Biochemist: The target is the DNA-binding protein HU-beta from Pseudoalteromonas: MNKTQLIAHISKDSEITKAQAKRFYDAFVATITKQLYESEIVQLTGFGTFSINYRPERQGRNPKTGQPITIEASLIPTFKPGKALKDICSK

The starting binder is a nanobody: QVQLAESGGGLVQPGGSLRLSCSASGGDEPINAMGWYRQAPGKQRELVASIIGYSSRRTNYADSVKGRFTISRDNVEKRVYLEMNNLKPEDTAVYYCNALSRTSSYWGQGTQVTVSS

Predicted structure:
Amino acid sequence: MNKTQLIAHISKDSEITKAQAKRFYDAFVATITKQLYESEIVQLTGFGTFSINYRPERQGRNPKTGQPITIEASLIPTFKPGKALKDICSK
Amino acid sequence: QVQLAESGGGLVQPGGSLRLSCSASGGDEPINAMGWYRQAPGKQRELVASIIGYSSRRTNYADSVKGRFTISRDNVEKRVYLEMNNLKPEDTAVYYCNALSRTSSYWGQGTQVTVSS
């Protein structure tokens, strides 16, 4: 399922136009993106949590030369599924 | 350009306490995360503690310091502390402050912590 198909399903299931569903989808994504840009979390109870994780400085190796390299610390966007979503994949 | 300054290092006996401070100055970009690293002689620099975010403030600790060390961030977003309790000889190292913006990583020059009987 892609973005266009998802919007069509939301439009049908919510009994709204595709244009209205697209506006909601765009605002939803933009809001999450803005919160993560500010290093805040978006906690969607019953679904999951969007957050930024700290990746510490660590040592690695250049795969072509074998030389040690330092991998700089960085911030990584992540999604952590909530219990309800995890339970779909377990018995 | 962000400049970091650490303070609060020193010599303490095993079981003692120290409070490290790191202040950030300069730069126009928000500091999204701050952390403390340490480097003992002959070892690689390792993460001790990190703090992310302004309002949600999420912390992480190395297993070796959990329950003994506490990272905190001032309401003024450009200062971070490391409260170190129940210090052990193994905690002897140079402690470095690290700050991350979205585009850059910054380091202080380090402060020596020595735990010796």

Where do they meet?

Structural biologist: Numbering each chain sequentially, the nanobody's framework and CDR3 surround target Y54, while CDR2 meets target S39, E40 and I41. CDR3 also reaches target Y37 and A73 to L75. All structures and outcomes here come from computation, not from binding measurements.

Biochemist: In CDR2, binder Y54 and S55 graze target E40, and S56 hydrogen-bonds to it. What do Y54F, S55K and S56T do?

Structural biologist: Together they are predicted to improve binding and are carried forward. F54 rests against target E38, K55 adds a backbone hydrogen bond to target E40, and T56 preserves serine's bonds. A positive charge may also suit this acidic patch.

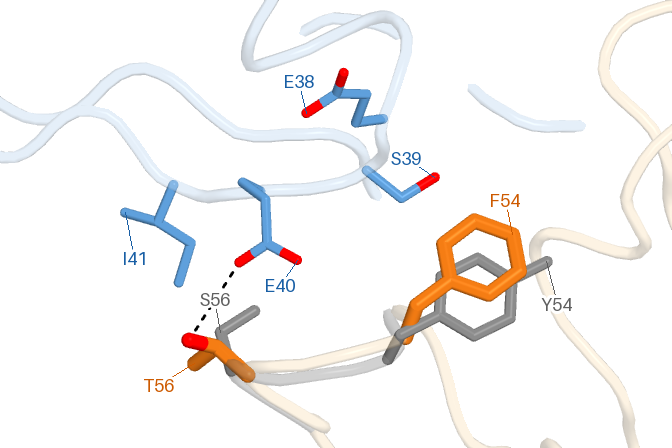
Binder S56T and Y54F near target E38 to I41, with old side chains gray, new ones orange and target residues blue. These views use one predicted model apiece and draw its polar contacts as dashes; the text follows the consensus of the predictions, so the two can differ.

Biochemist: And S50K, F54T and L100Q? Framework-adjacent S50 in CDR2 touches target Y54, F54 touches target E38, and L100 in CDR3 covers target Y54 and A73 to L75.

Structural biologist: This mutant scores below the best design so far. K50 and Q100 hydrogen-bond to target backbone, but T54 hardly reaches target E38. Burying polar groups around the target's tyrosine may cost more than those bonds repay.

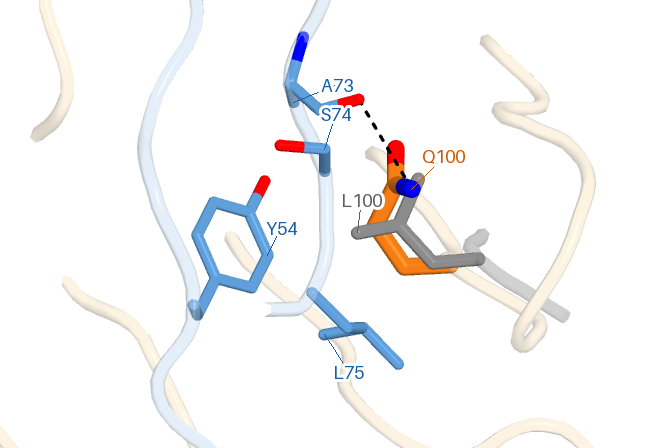
Binder L100Q beside target Y54, A73, S74 and L75.

Biochemist: Binder G53 in CDR2 skims target S39, and T56 bonds to target E40. What about G53A with T56S?

Structural biologist: Predicted affinity decreases. S56 keeps the bonds, but A53 presses on target S39, which loses its hydrogen bond from binder N32. Space may be tight there.

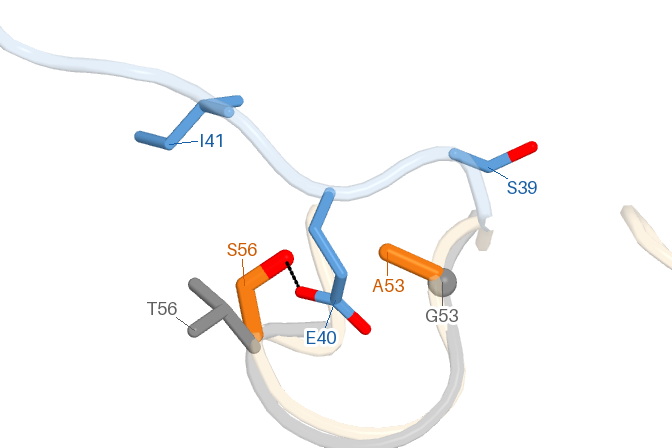
Binder T56S and G53A near target S39, E40 and I41.

Biochemist: Take G35L and S101N, where CDR1's glycine brushes target Y54 and CDR3's serine brushes target L75.

Structural biologist: That mutant is expected to be a much weaker binder. No reliable pose emerges, so crowding by leucine is only a guess.

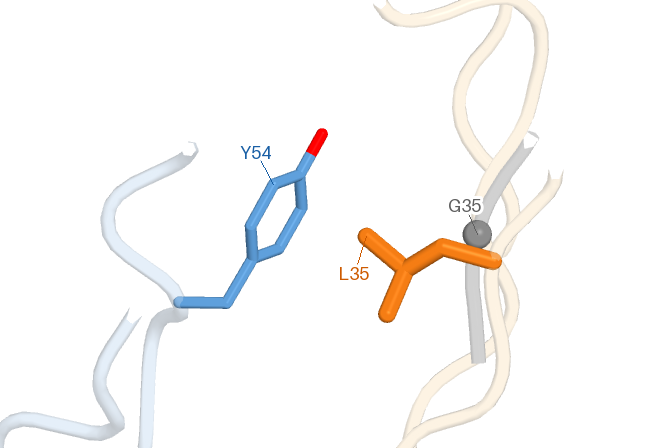
The site of binder G35L near target Y54.

Biochemist: What about G35P at that same glycine, with R58Q? This CDR2 arginine lies on target I41 and hydrogen-bonds to the backbone of target S39 and I52.

Structural biologist: The pair is predicted to impair binding. P35 contacts target Y54, while Q58 keeps only the I41 contact. Glutamine probably cannot match arginine's reach and multiple hydrogen-bond donors.

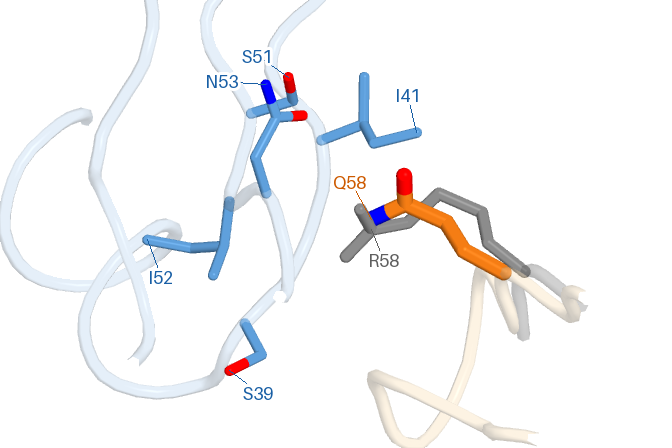
Binder R58Q near target S39, I41 and I52.

Biochemist: How do S50L and G53S fare, at the positions facing target Y54 and S39?

Structural biologist: They score below the best design so far. L50 still meets target Y54, and S53 hydrogen-bonds to target E40, but binder A33, I52 and F54 each lose a contact. The loops may be nudged aside.

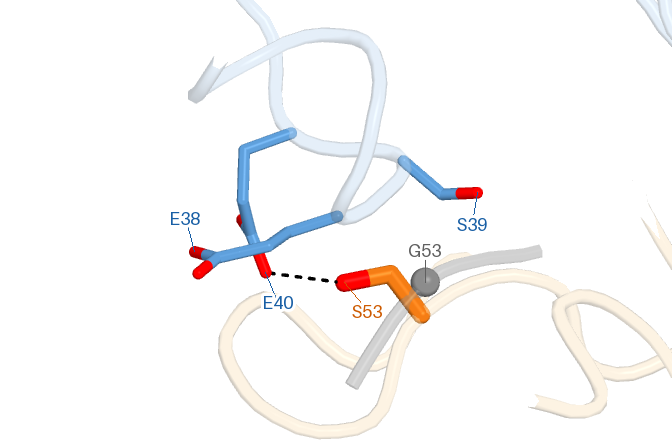
Binder G53S beside target E38, S39 and E40.

Biochemist: Suppose F54E and R58Y replace the ring on target E38 and the arginine holding target backbone.

Structural biologist: Predicted affinity decreases sharply, and the docking is uncertain. Plausibly, glutamate repels the target's glutamates while tyrosine fails to reproduce arginine's bonds.

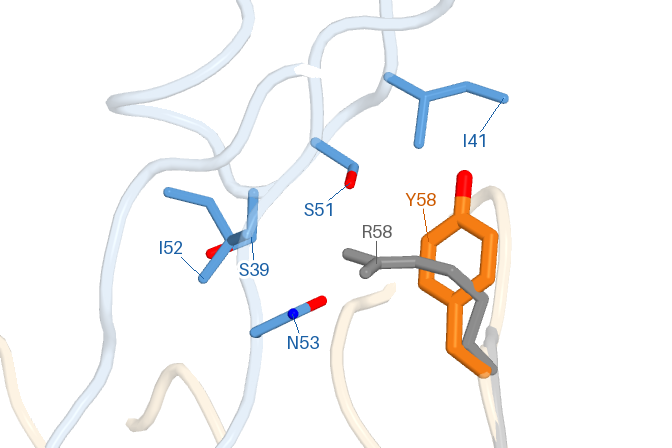
The site of binder R58Y near target S39, I41 and I52.

Biochemist: In CDR1, N32 bonds to target S39 and touches target L75, while binder T56 bonds to target E40. What follows from N32F and T56I?

Structural biologist: A weaker binder is expected. F32 lies against both of its neighbors, and I56 scarcely meets target E40. Neither side chain can hydrogen-bond, which likely leaves polar partners unsatisfied.

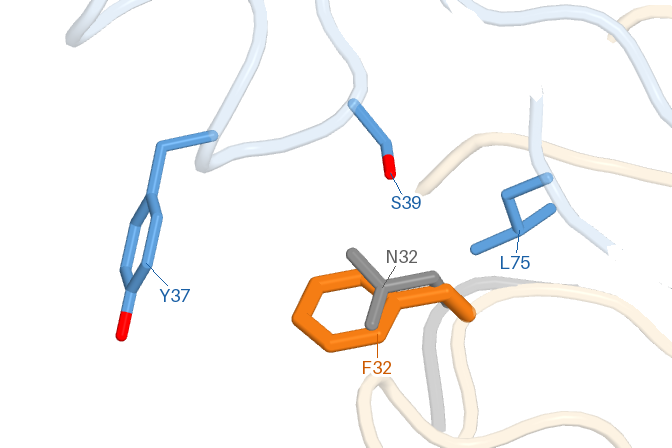
Binder N32F near target Y37, S39 and L75.

Biochemist: Consider N32S, L100Y and R102V. The first two alter contacts with target S39, Y54 and L75, and CDR3's R102 touches and hydrogen-bonds to target Y37.

Structural biologist: This mutant scores far below the best design so far. Without a dependable pose, no single replacement can be blamed.

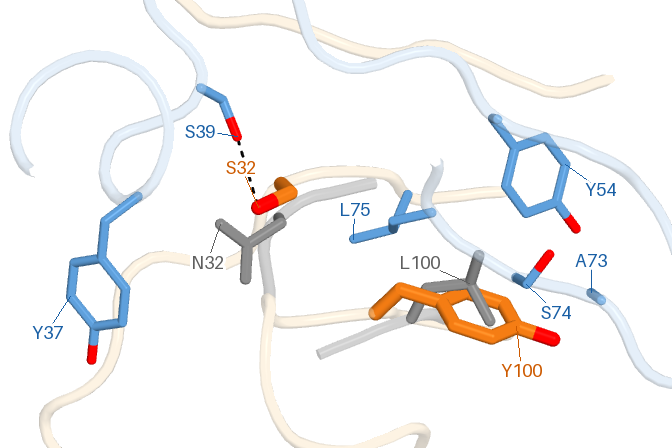
The sites of binder L100Y and N32S near target S39, Y54 and L75.

Biochemist: And L100Y with S50Y, where both old residues flank target Y54?

Structural biologist: Predicted affinity is about unchanged, so neither is kept. Y50 extends to target P56, and Y100 bonds to target A73's backbone, but framework Y37 and L47 lose touch with target Y54. Gains and losses may cancel.

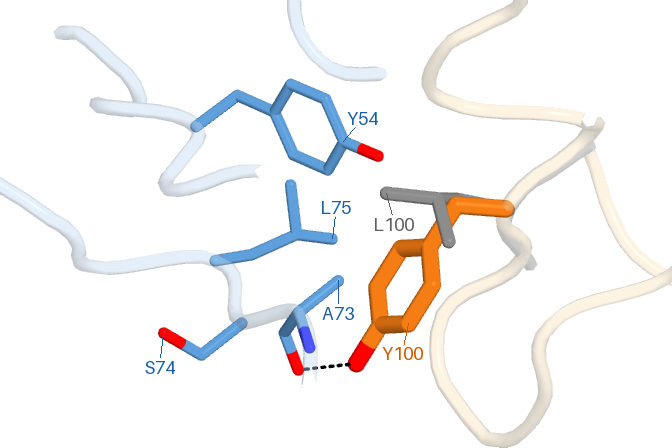
Binder L100Y beside target Y54, A73, S74 and L75.

Biochemist: What if F54N and R102V alter the contacts with target E38 and Y37?

Structural biologist: The mutant scores about level, and is also set aside. N54 makes only glancing contacts, and V102 touches target Y37 without a hydrogen bond. Binder P30 and N32 now engage that tyrosine, perhaps compensating.

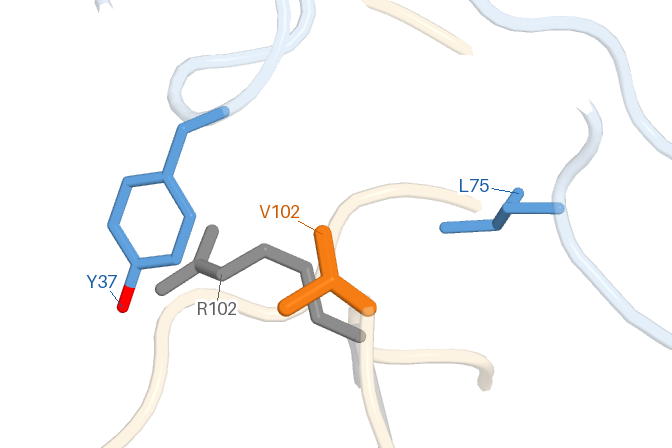
Binder R102V near target Y37 and L75.

Biochemist: P30 in CDR1 has no lasting target contact, while binder R102 sits on target Y37. What about P30R and R102Y?

Structural biologist: Predicted affinity increases, making this the best design so far. R30 forms a salt bridge with target E38. Y102 nestles against target Y37, I52 and L75, hydrogen-bonding to target S39 and L36's backbone. Charge pairing and a filled hydrophobic patch could both contribute.

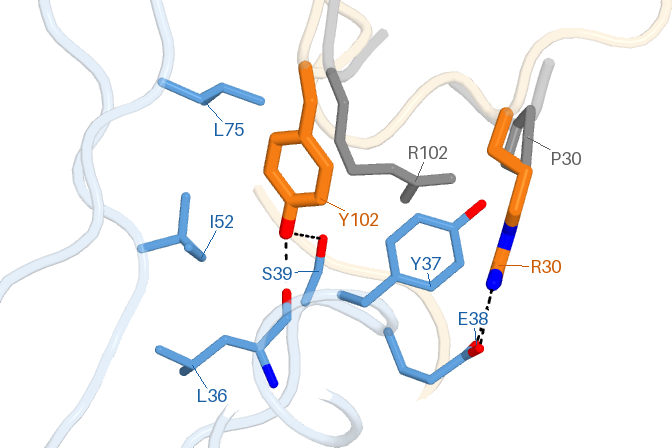
Binder R102Y and P30R near target Y37, E38, I52 and L75.

Biochemist: From there, what do S50M, K55R and R58S do? Binder S50 touches target Y54, K55 now just grazes target E40, and R58 grips target backbone.

Structural biologist: They are predicted to impair binding. R55 gains a salt bridge to target E40, but S58 loses contact altogether. M50 meets target Y54 while binder A33, Y37 and N98 lose contacts with it. Those losses probably outweigh the bridge.

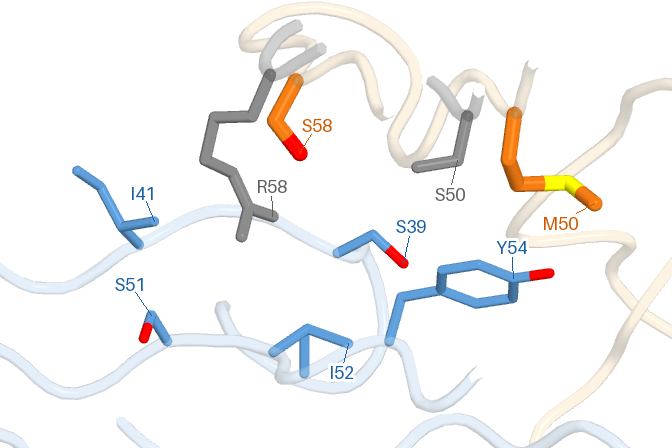
Binder R58S and S50M near target S39, I41, I52 and Y54.

Biochemist: And G53E, beside target S39, with L100Q, over target Y54 and L75?

Structural biologist: This is expected to be a weaker binder. Q100 retains leucine's contacts and bonds to target A73's backbone, but binder R30 loses its salt bridge. E53 lies near target E38, where like charges may repel.

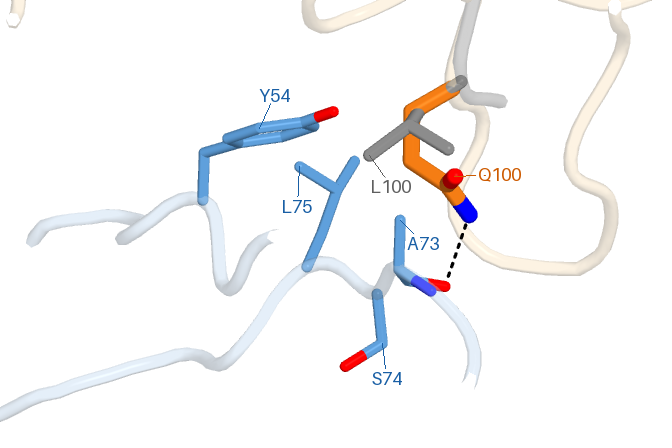
Binder L100Q against target Y54 and A73 to L75.

Biochemist: What about K55S, T56S and Y102S, changing two residues by target E40 and the ring on target Y37, I52 and L75?

Structural biologist: Predicted affinity decreases greatly. S55 and S56 both bond to target E40, but S102 makes no sustained contact. Uncovering the hydrophobic patch is the likeliest cost, though it is not isolated.

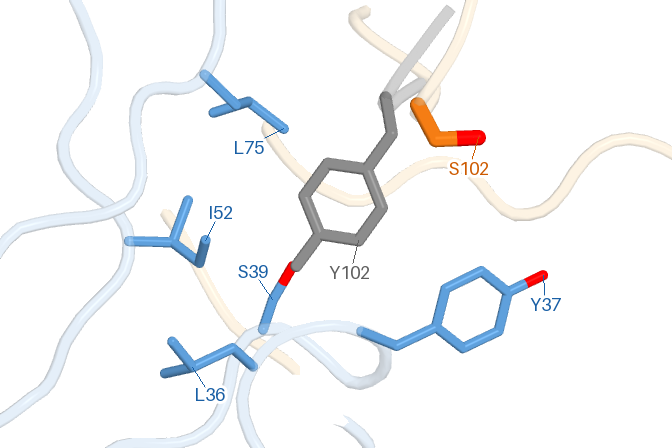
Binder Y102S near target Y37, I52 and L75.

Biochemist: Take S50H and L100V, both at residues touching target Y54, plus R58S at the backbone-binding arginine.

Structural biologist: The mutant scores below the best design so far. H50 and V100 keep their predecessors' partners, while S58 again falls short of the target, pointing toward the missing arginine.

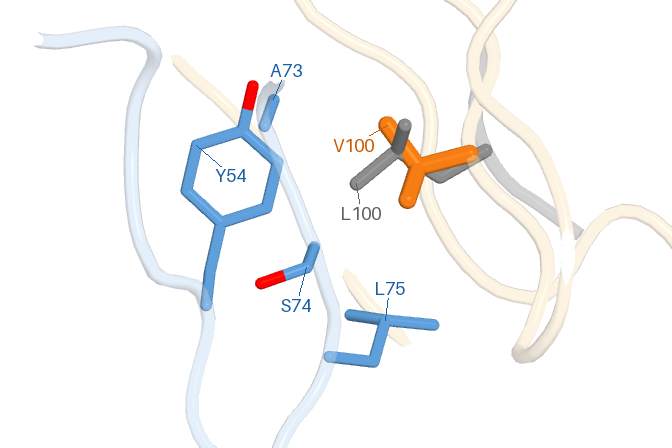
Binder L100V beside target Y54, A73, S74 and L75.

Biochemist: R57 in CDR2 has no stable target contact, and binder Y102 both covers the hydrophobic patch and bonds to target L36 and S39. What about R57Q with Y102F?

Structural biologist: They are predicted to improve binding and are kept. Q57 also stays clear of the target, while F102 retains target Y37, I52 and L75 without the hydrogen bonds. The ring seems to matter more than the hydroxyl, but contacts alone do not explain the gain.

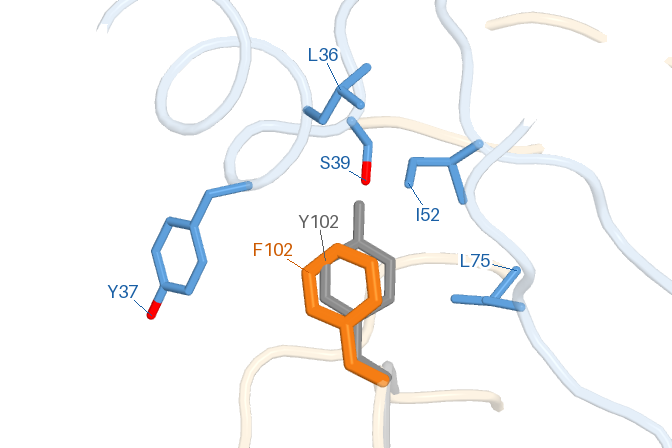
Binder Y102F near target L36, Y37, S39, I52 and L75.

Biochemist: Which design comes out best overall?

Structural biologist: That one, carrying P30R, Y54F, S55K, S56T, R57Q and R102F. It scores far above the start, with moderate confidence in the modelled interface.

Its sequence is: QVQLAESGGGLVQPGGSLRLSCSASGGDERINAMGWYRQAPGKQRELVASIIGFKTQRTNYADSVKGRFTISRDNVEKRVYLEMNNLKPEDTAVYYCNALSFTSSYWGQGTQVTVSS

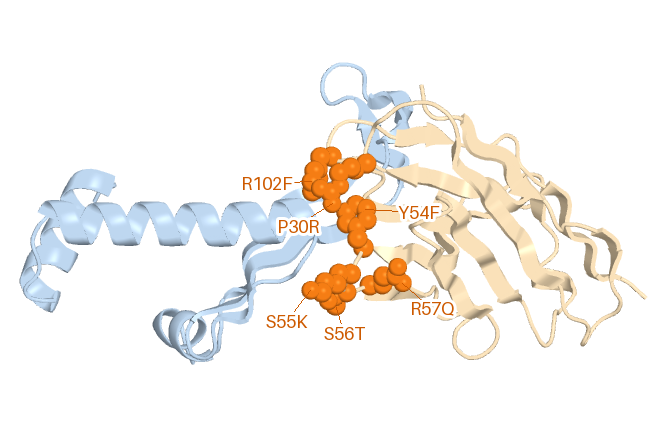
The whole final complex, target pale blue and binder pale orange, with side chains that differ from the start as orange spheres.

Biochemist: So what does this target want?

Structural biologist: The predictions favor an aromatic ring at binder position 102 against target Y37, I52 and L75, and arginines at 30, for target E38, and 58, for target backbone. They favor hydrogen-bonding side chains at binder 32 and 56, facing target S39 and E40. Target Y54 stays enclosed by binder Y37, L47, S50, N98 and L100, with framework R45 pairing with target E57.

They disfavor replacing binder G35 or G53, adding acidic residues near target E38 and E40, and putting glutamine at binder 100. Because replacements always come in combination, each single-position preference remains an inference.